# A nanobody interface with a YbaY family lipoprotein

The target was a YbaY family lipoprotein from Paracoccaceae, with the sequence: MPRFMRTVTGAILTATLAACVYTAGGAASESLRGTATYLERIALPPNAVLEVKLVDVSRMDAPAVTISSYKAPISAVPAHWQMSYEARAIEANHSYALEARITSGSDLMFITTTHNPVFTGAPDKTDLTLQRAGN

The starting binder was a 118-residue nanobody (VHH): QVQLQESGGGLVQAGGSLRLSCAASAALSSLLYVGWYRQAPGKERAAAAAANGGSIIKAADSVKGRFTISRDNAKNTVYLQMNSLKPEDTAVYYCAARRVFSSEPPYWGQGTQVTVSS

A model of the two together, with the target as the first chain:
């Protein structure tokens, strides 16, 4: 499933075809954004940190490859996140997903436990619900 | 370090069914990417079916509609249901899993033999 939606970005509109395509394709940095939340009625400790990663999960026989990540303190959910990634890092026929966790120091509090695919041609699933770890 | 143990392999007639189990020594909620691989005689190991959090994310064309992955988090076990088996499904089947948010290599079981006779 190709990811040319962005280009769509197309947007482009247009115009000035060859040159615009040439310039636009070369160095563009893209942005991915969403929210992270959990459903338990649990207050976050003062040192809570949200991490979100964009990973290439095409190979199960190798470690996942981190394409980009976001990491910031949070005090409440839903929390907004945003990351930049190079458009060239997204390859056709690869599988990409978002993974997220909330930690407090070394303690894992919440983590994604479902597949959250992106760049599939269908709308990206960027509003993430995390589950309590160890439950 | 996570240990995976496959079971449920054996000899089965073509057209039959078999259910493989993969018991994990760690909670499945931390092992999001769980999959089944197979290695037929004289061939390289290849993905048979793979799931992320219970959803099928990859299946070989030759097994689509015949193989189903499920999981039982209470038992820390992933299953591969294999239906309408064919002789070309004969292989050693391996369970593999990888932690969410980890750069560790995947964990592999020792494999279980499945033999489909014509």
């Amino acid at each position: 499933m190709p990811r040319f939606m962005r280009t769509v970005t197309g947007a482009i509109l247009t115009a000035t075809l060859a040159a615009c395509v040439y310039t636009a394709g070369g160095a563009a940095s893209e942005s991915l954004r969403g929210t992270a939340t959990y459903l338990e009625r649990i207050a976050l400790p003062p040192n809570a940190v949200l991490e979100v990663k964009l990973v290439d999960v095409s190979r199960m026989d190798a470690p996942a490859v981190t394409i980009s990540s976001y990491k910031a303190p949070i005090s409440a959910v839903p929390a907004h996140w945003q990351m930049s990634y190079e458009a060239r890092a997204i390859e056709a026929n690869h599988s990409y997903a978002l993974e997220a966790r909330i930690t407090s120091g070394s303690d894992l509090m919440f983590i994604t436990t479902t597949h959250n695919p992106v760049f599939t041609g269908a709308p990206d699933k960027t509003d993430l619900t995390l589950q309590r770890a160890g439950n | 370090q996570v240990q995976l143990q496959e079971s449920g392999g054996g000899l089965v007639q073509a057209g039959g069914s078999l259910r493989l189990s993969c018991a994990a020594s760690a909670a499945l909620s931390s092992l999001l990417y769980v999959g089944w691989y197979r290695q037929a005689p004289g061939k390289e190991r290849a993905a048979a079916a793979a799931a992320n959090g219970g959803s099928i994310i990859k299946a070989a064309d030759s097994v689509k509609g015949r193989f189903t992955i499920s999981r039982d988090n209470a038992k820390n076990t992933v299953y591969l249901q294999m239906n309408s088996l064919k002789p070309e499904d004969t292989a050693v089947y391996y369970c593999a899993a990888r932690r969410v948010f980890s750069s560790e290599p995947p964990y592999w079981g020792q494999g279980t033999q499945v033999t489909v006779s014509s």

Numbering runs sequentially along each chain and follows no antibody scheme. All structures and effects on binding were computed, and none was measured.

## The site

The target's strands presented the charged residues Glu51, Lys53, Glu99 and Arg101 together with Ile111. Its loops contributed the stretch from Val57 to Ala64, which includes Met60, and the stretch from Thr112 to His115. Each variant of the binder was compared with the best design at that point, called the reference.

## CDR contacts with the strands and loops

The first variant combined Ser29 to Leu, Asn52 to His and Phe101 to Met. Ser29 had touched target Thr113, Asn52 had hydrogen-bonded to target His115, and Phe101 had lain across target Glu51, Lys53, Glu99, Ala100 and Arg101. With these replacements made, predicted binding went up greatly, and the variant became the reference. Leu29 had no steady partner, His52 engaged target Thr113 and Thr114, and Met101 additionally reached target Ile111. Binder Ser30 and Leu31 settled onto target Thr113 and Ile111, while binder Leu32 left target Thr114. A better fit around these threonines was plausible, but this variant alone could not apportion the credit.

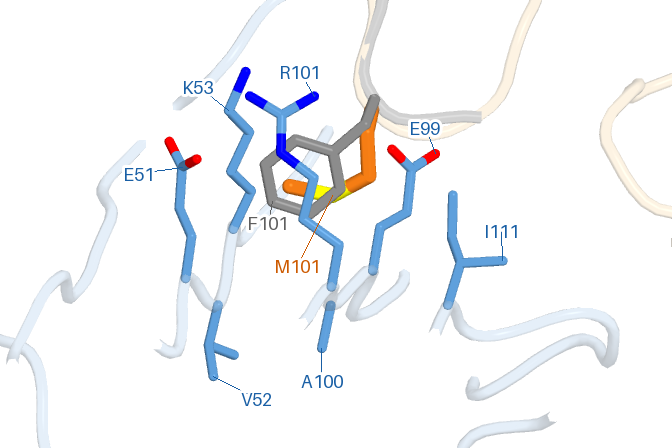
Phe101 to Met, with the old side chain gray, the new one orange and target residues, including Glu51, Lys53, Glu99, Arg101 and Ile111, blue. Dashes in these pictures mark polar contacts in a single prediction; only those that persist from model to model count as bonds in the text.

Pro106 to Ile altered a CDR3 residue that rested on target Met60, Asp61 and Ala62. When it was applied, modelled binding fell sharply. Ile106 missed target Met60, and binder Ser30, Leu31 and Met101 lost their recently gained contacts. The rigid proline ring may have held CDR3 in a shape that seated the whole binder.

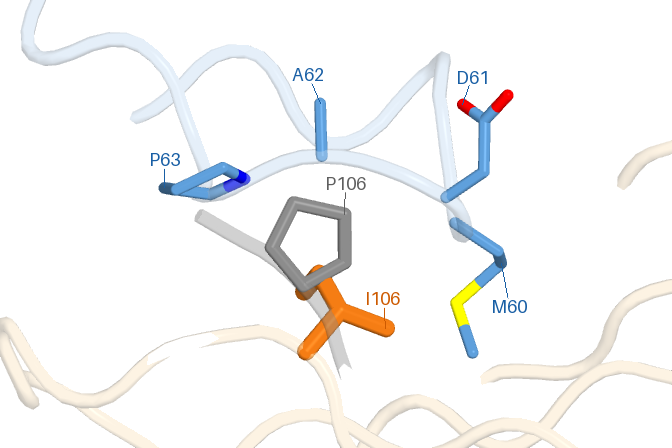
Pro106 to Ile beside target Met60, Asp61, Ala62 and Pro63.

Ser30 to Thr added a methyl group to the CDR1 residue lying against target Thr113. The replacement reduced predicted affinity. Thr30 made no lasting contact, binder Leu32 took over target Thr113, and binder Leu31 and His52 lost packing. In this background, the branched side chain apparently shifted how CDR1 sat.

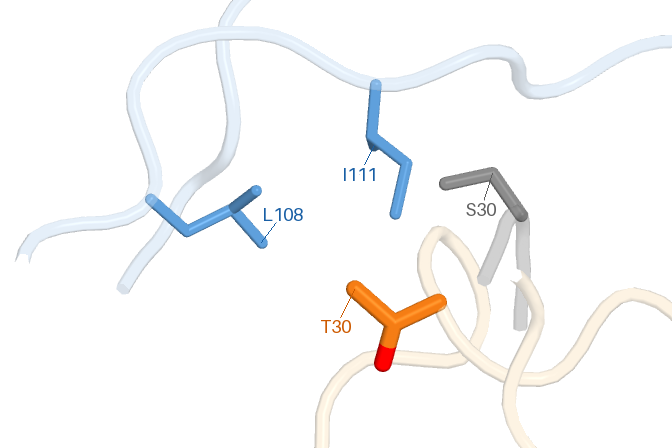
Ser30 to Thr near target Leu108 and Ile111, with the old binder laid onto the new pose.

Lys58 to Tyr changed a CDR2 residue that only grazed target Ser58. Its computed effect was to strengthen binding, and it was carried into the new reference. Tyr58 lay against that serine, suggesting that a broad ring covered this part of the loop better than a flexible, charged chain.

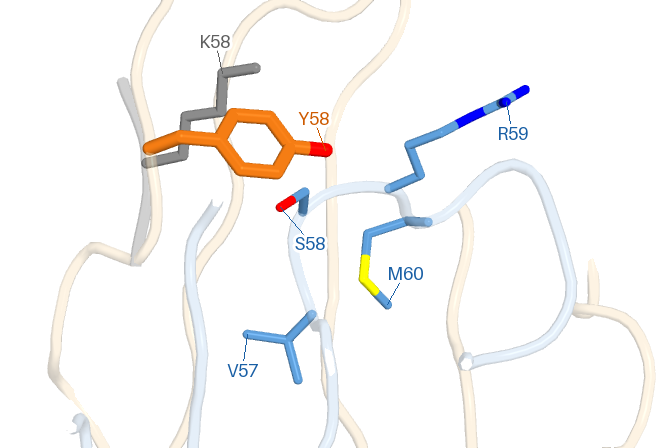
Lys58 to Tyr beside target Val57, Ser58, Arg59 and Met60.

## Target Glu99 and the rim of the site

Tyr33 to Arg replaced a ring that touched target Val57 and Met60 and hydrogen-bonded to target Glu99. With this change, predicted binding stayed about level, and the reference was kept. Arg33 preserved the packing, formed a salt bridge with target Glu99 and hydrogen-bonded to target His115. However, binder Arg98 lost its own bridge to that glutamate, so one ion pair may simply have replaced another.

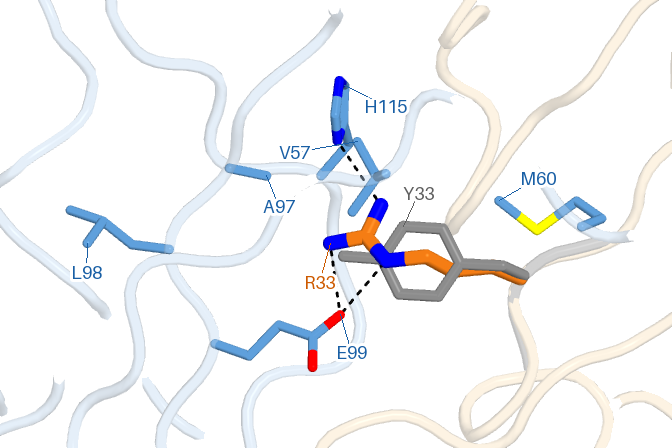
Tyr33 to Arg among target Val57, Met60, Glu99 and His115.

Met101 to Phe restored the original residue where methionine spanned the target's charged strand residues and Ile111. Once it was applied, modelled binding remained flat, and methionine was retained. Phe101 gave up target Ile111 but kept the other contacts, including a backbone hydrogen bond to target Glu99. The first variant's gain therefore probably owed little to this position.

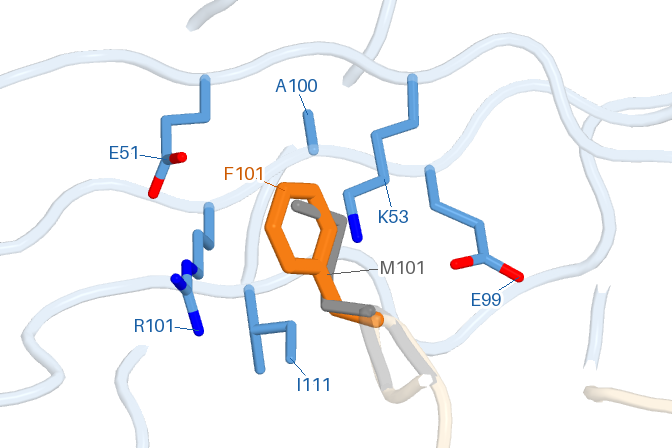
Met101 to Phe over target Glu51, Lys53, Glu99, Arg101 and Ile111.

Leu28 to Gln placed a polar side chain where leucine had brushed target Asn135. The replacement was neutral for predicted affinity and was not adopted. Gln28 found no stable partner, as might be expected at the rim. Elsewhere, binder Tyr58 gained a hydrogen bond to the backbone of target Ser58, and binder Ala96 met target Met60, without evident benefit.

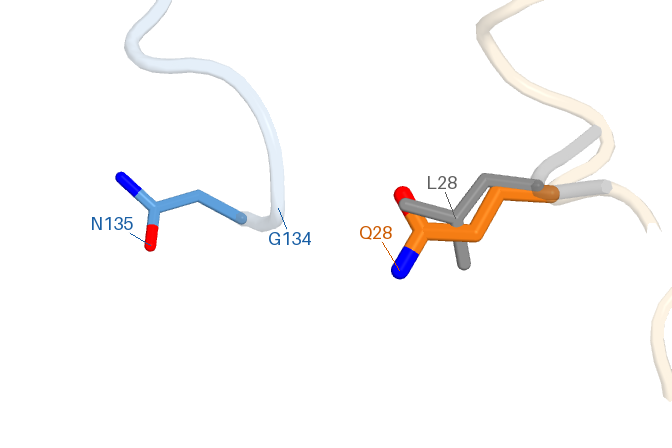
Leu28 to Gln near target Gly134 and Asn135.

Ile57 to Asn, Met101 to Tyr and Pro106 to Gln were made together. Ile57 had touched target His115 and hydrogen-bonded through its backbone to target Ser95, Met101 had covered the strands, and Pro106 had met the target's Met60 loop. Their joint effect was to weaken predicted binding severely. The binder could no longer be placed reliably, so no contacts could explain the loss. Removing Pro106 was a plausible contributor, given the earlier isoleucine result.

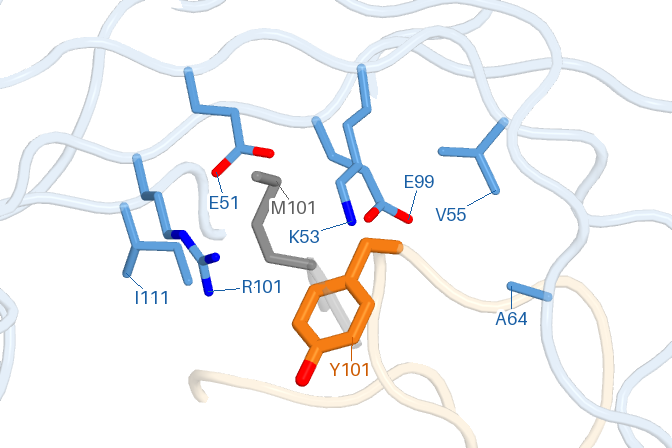
Met101 to Tyr near target Glu51, Lys53, Glu99 and Arg101, with the variant laid onto the earlier design's pose.

Pro105 to Ala removed the neighbouring proline, which skimmed target Pro63. With alanine there, expected binding held steady, and the reference stood. Ala105 was equally peripheral, although binder Ala50 gained contact with target Met60. This proline seemed far less important than Pro106.

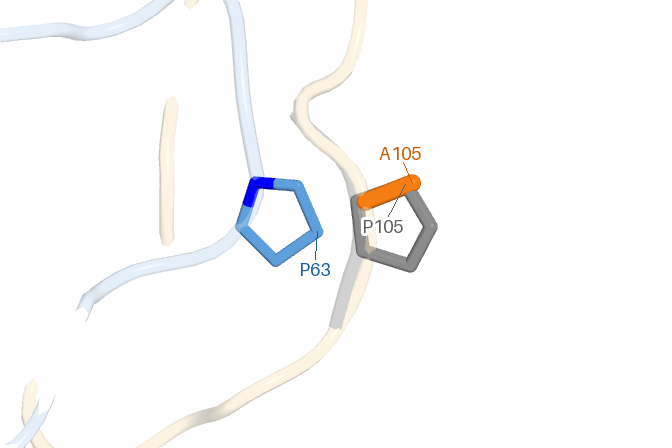
Pro105 to Ala beside target Pro63.

## CDR1 and its neighbours

Gly35 to Met introduced a long side chain where the binder scarcely reached target Met60. On this replacement, computed binding dropped steeply. Met35 did pack against target Met60, but binder Ser55 lost target His115 and binder Tyr58 lost target Ser58. Glycine probably left room for the target's methionine, and filling that room may have pushed CDR2 away.

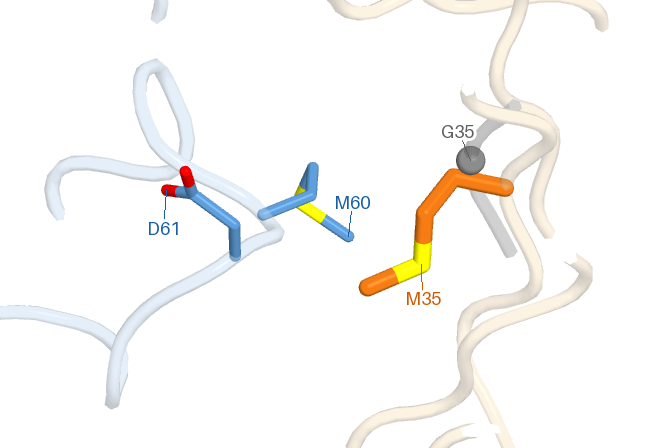
Gly35 to Met beside target Met60 and Asp61.

Ser30 to Thr was tried again, now with Tyr58 in the binder and the serine still against target Thr113. The replacement was roughly neutral for predicted affinity and was not kept. This time Thr30 held the contact. The earlier penalty thus seemed to reflect the accompanying rearrangement more than any intolerance of threonine.

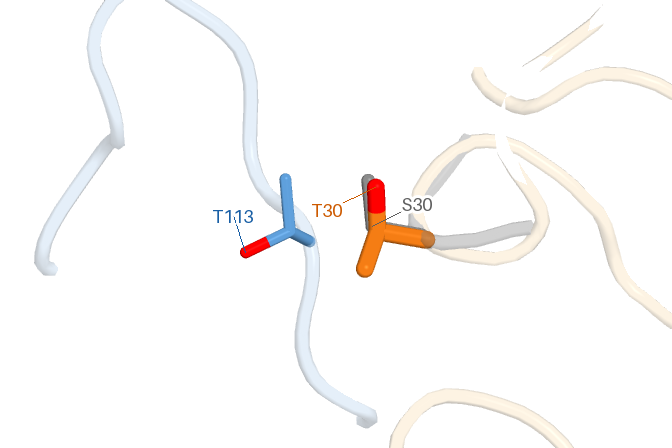
Ser30 to Thr beside target Thr113.

Another variant joined Tyr33 to Glu, Val100 to Ile and Ser102 to Asp. Tyr33 had hydrogen-bonded to target Glu99, Val100 had touched target Glu99 and Ile111, and Ser102 had lain just within reach of target Ala64. What the combination did in the model was weaken binding greatly. Ile100 kept the valine's partners, Asp102 had none, and Glu33 lost the hydrogen bond. Binder His52 left the target's threonines and hydrogen-bonded to target His115. Repulsion between binder Glu33 and target Glu99 was a likely cause, though it was not isolated.

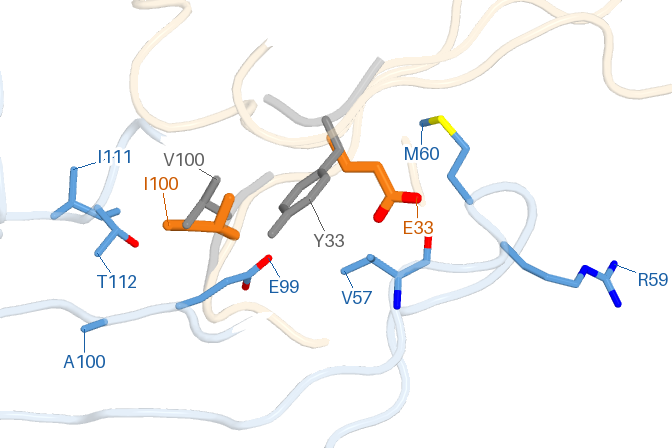
Tyr33 to Glu and Val100 to Ile among target Val57, Met60, Glu99 and Ile111.

Leu31 to Ile, His52 to Tyr and Arg99 to Glu came next. Leu31 had rested on target Ile111 and His52 on target Thr113, Thr114 and His115, whereas binder Arg99 had no steady partner. With all three made, predicted binding went down. Ile31 lost its contact, Tyr52 turned toward target Ala97, Glu99 and His115, and the new glutamate stayed unengaged. Lost packing may have outweighed the tyrosine's new hydrogen bond to target Glu99.

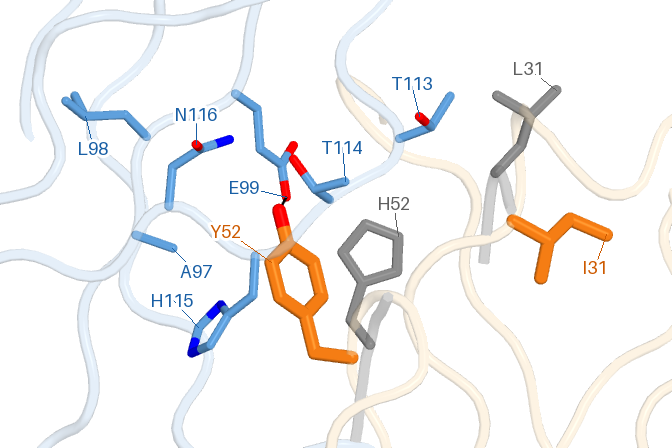
His52 to Tyr and Leu31 to Ile near target Ala97, Glu99, Thr113, Thr114 and His115.

Leu31 to Lys put a charge on the residue that covered target Ile111. When it was applied, modelled binding declined. Lys31 moved to target Thr114, and the salt bridge from binder Arg98 to target Glu99 disappeared. The nonpolar isoleucine presumably suited leucine better than lysine.

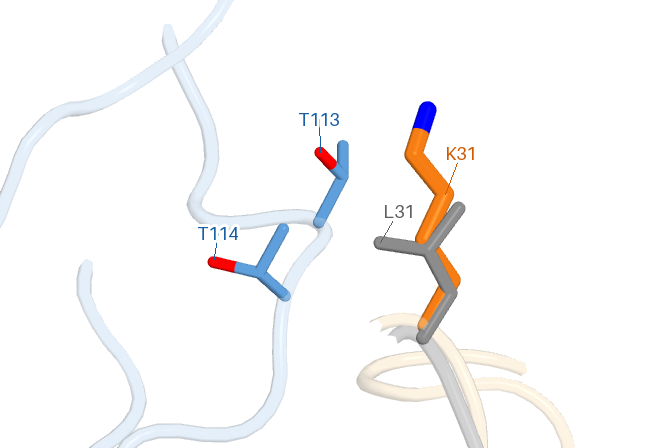
Leu31 to Lys near target Thr113 and Thr114, with the old binder laid onto the new pose.

## CDR2, CDR3 and the target's loops

Ile56 to Pro, Ile57 to Leu and Ser102 to Arg were combined. Ile56 and Ser102 had only grazed target His115 and Ala64, respectively, while Ile57 had engaged target Ser95 and His115. The replacements greatly reduced predicted affinity. Pro56 made no steady contact, Leu57 kept its partners, and Arg102 hydrogen-bonded to the backbone of target Ala62. However, binder Ser30 and Leu31 lost their packing and Tyr33 its hydrogen bond. The new proline or arginine may have disturbed CDR1 indirectly, but their roles could not be separated.

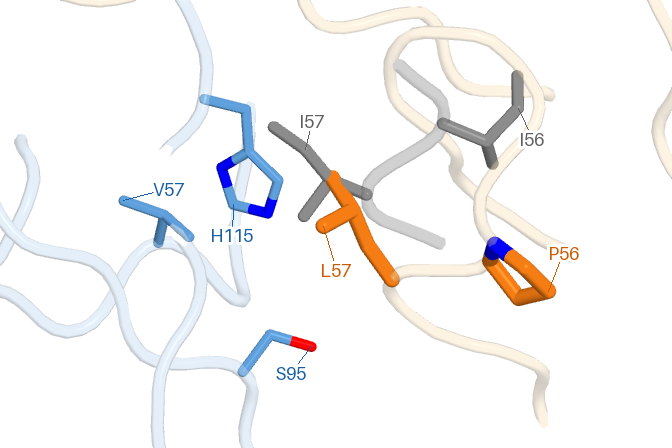
Ile57 to Leu and Ile56 to Pro near target Val57, Ser95 and His115.

Arg98 to Lys, Met101 to Trp and Pro105 to Phe all fell within CDR3. Arg98 had paired with target Glu99 and touched target Ala64, Met101 had spanned the strands, and Pro105 had skimmed target Pro63. Their computed effect was a much weaker interaction. The binder shifted, with Lys98 turning to the target's Met60 loop and Phe105 resting on target Pro63. Binder positions 33, 98 and 101 all lost their polar links to target Glu99. Larger rings may have forced the shift, although the lysine could also have contributed.

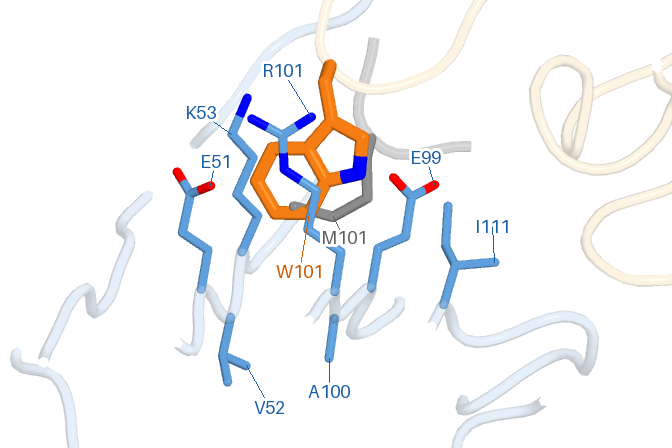
Met101 to Trp over target Glu51, Lys53, Glu99, Arg101 and Ile111.

His52 to Asn restored the starting residue where histidine lay along target Thr113, Thr114 and His115. With this reversion, predicted binding went down sharply. Asn52 hardly reached those residues, and binder Tyr58 lost target Ser58. The imidazole ring seemed to fill space that the smaller amide could not, pointing to His52 as a major source of the first variant's gain.

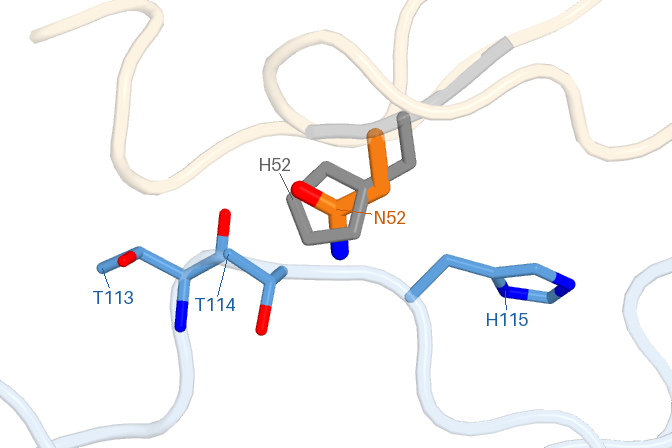
His52 to Asn beside target Thr113, Thr114 and His115.

Ser30 to Gln, Gly35 to Leu and Tyr58 to Ser altered residues that had, respectively, touched target Thr113, brushed target Met60 and covered target Ser58. When they were applied, modelled binding fell far below that of the reference. Gln30 kept its partner and Leu35 met target Met60, but binder position 58 disengaged, Tyr33 lost target Val57, and Tyr37 lost target Asp61. Crowding at position 35 and removal of the tyrosine ring both fitted the earlier single replacements.

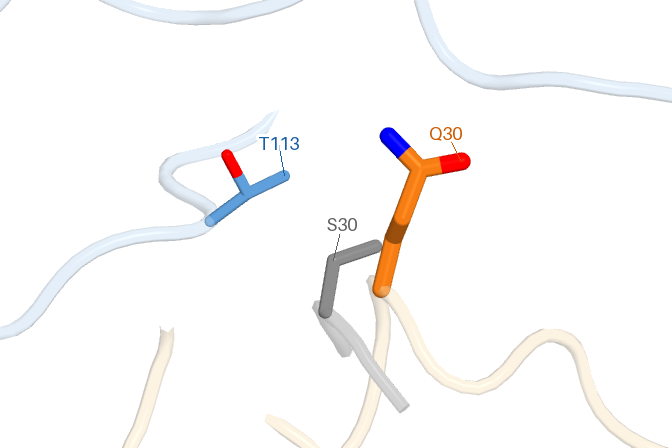
Ser30 to Gln beside target Thr113.

## The interface as a whole

The best design carried Ser29 to Leu, Asn52 to His, Lys58 to Tyr and Phe101 to Met. It had a confidently modelled interface and was predicted to bind far better than the starting nanobody.

Its sequence was: QVQLQESGGGLVQAGGSLRLSCAASAALLSLLYVGWYRQAPGKERAAAAAAHGGSIIYAADSVKGRFTISRDNAKNTVYLQMNSLKPEDTAVYYCAARRVMSSEPPYWGQGTQVTVSS

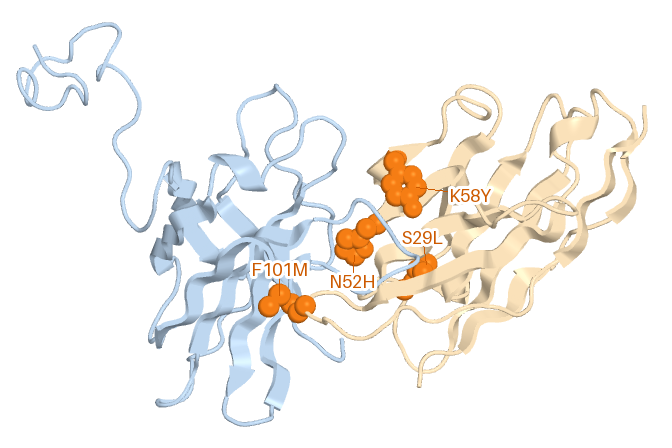
The whole final complex, with the target pale blue, the binder pale orange and side chains that differ from the start as orange spheres.

The predictions favored a binder that held both target loops and the strands at once. The clearest preferences were for histidine at binder position 52 against target Thr113 through His115, tyrosine at 58 against target Ser58, and proline at 106 and glycine at 35 beside target Met60. Leucine at 31 suited target Ile111, while framework residues Tyr37 and Trp108 of the binder, never varied, contacted the Met60 loop. Target Glu99 was best served by a hydrogen-bond donor at binder position 33 (tyrosine or arginine), an arginine salt bridge, and the backbone of position 101, where methionine and phenylalanine fared alike.

The predictions argued against bulk at binder position 35, lysine at 31, asparagine at 52 and loss of Pro106. Less certainly, because they appeared only in combinations, they disfavored an acid at 33 and tyrosine or tryptophan at 101. Rim positions 28 and 105 tolerated the replacements tried, and new contacts rarely helped when they displaced established ones.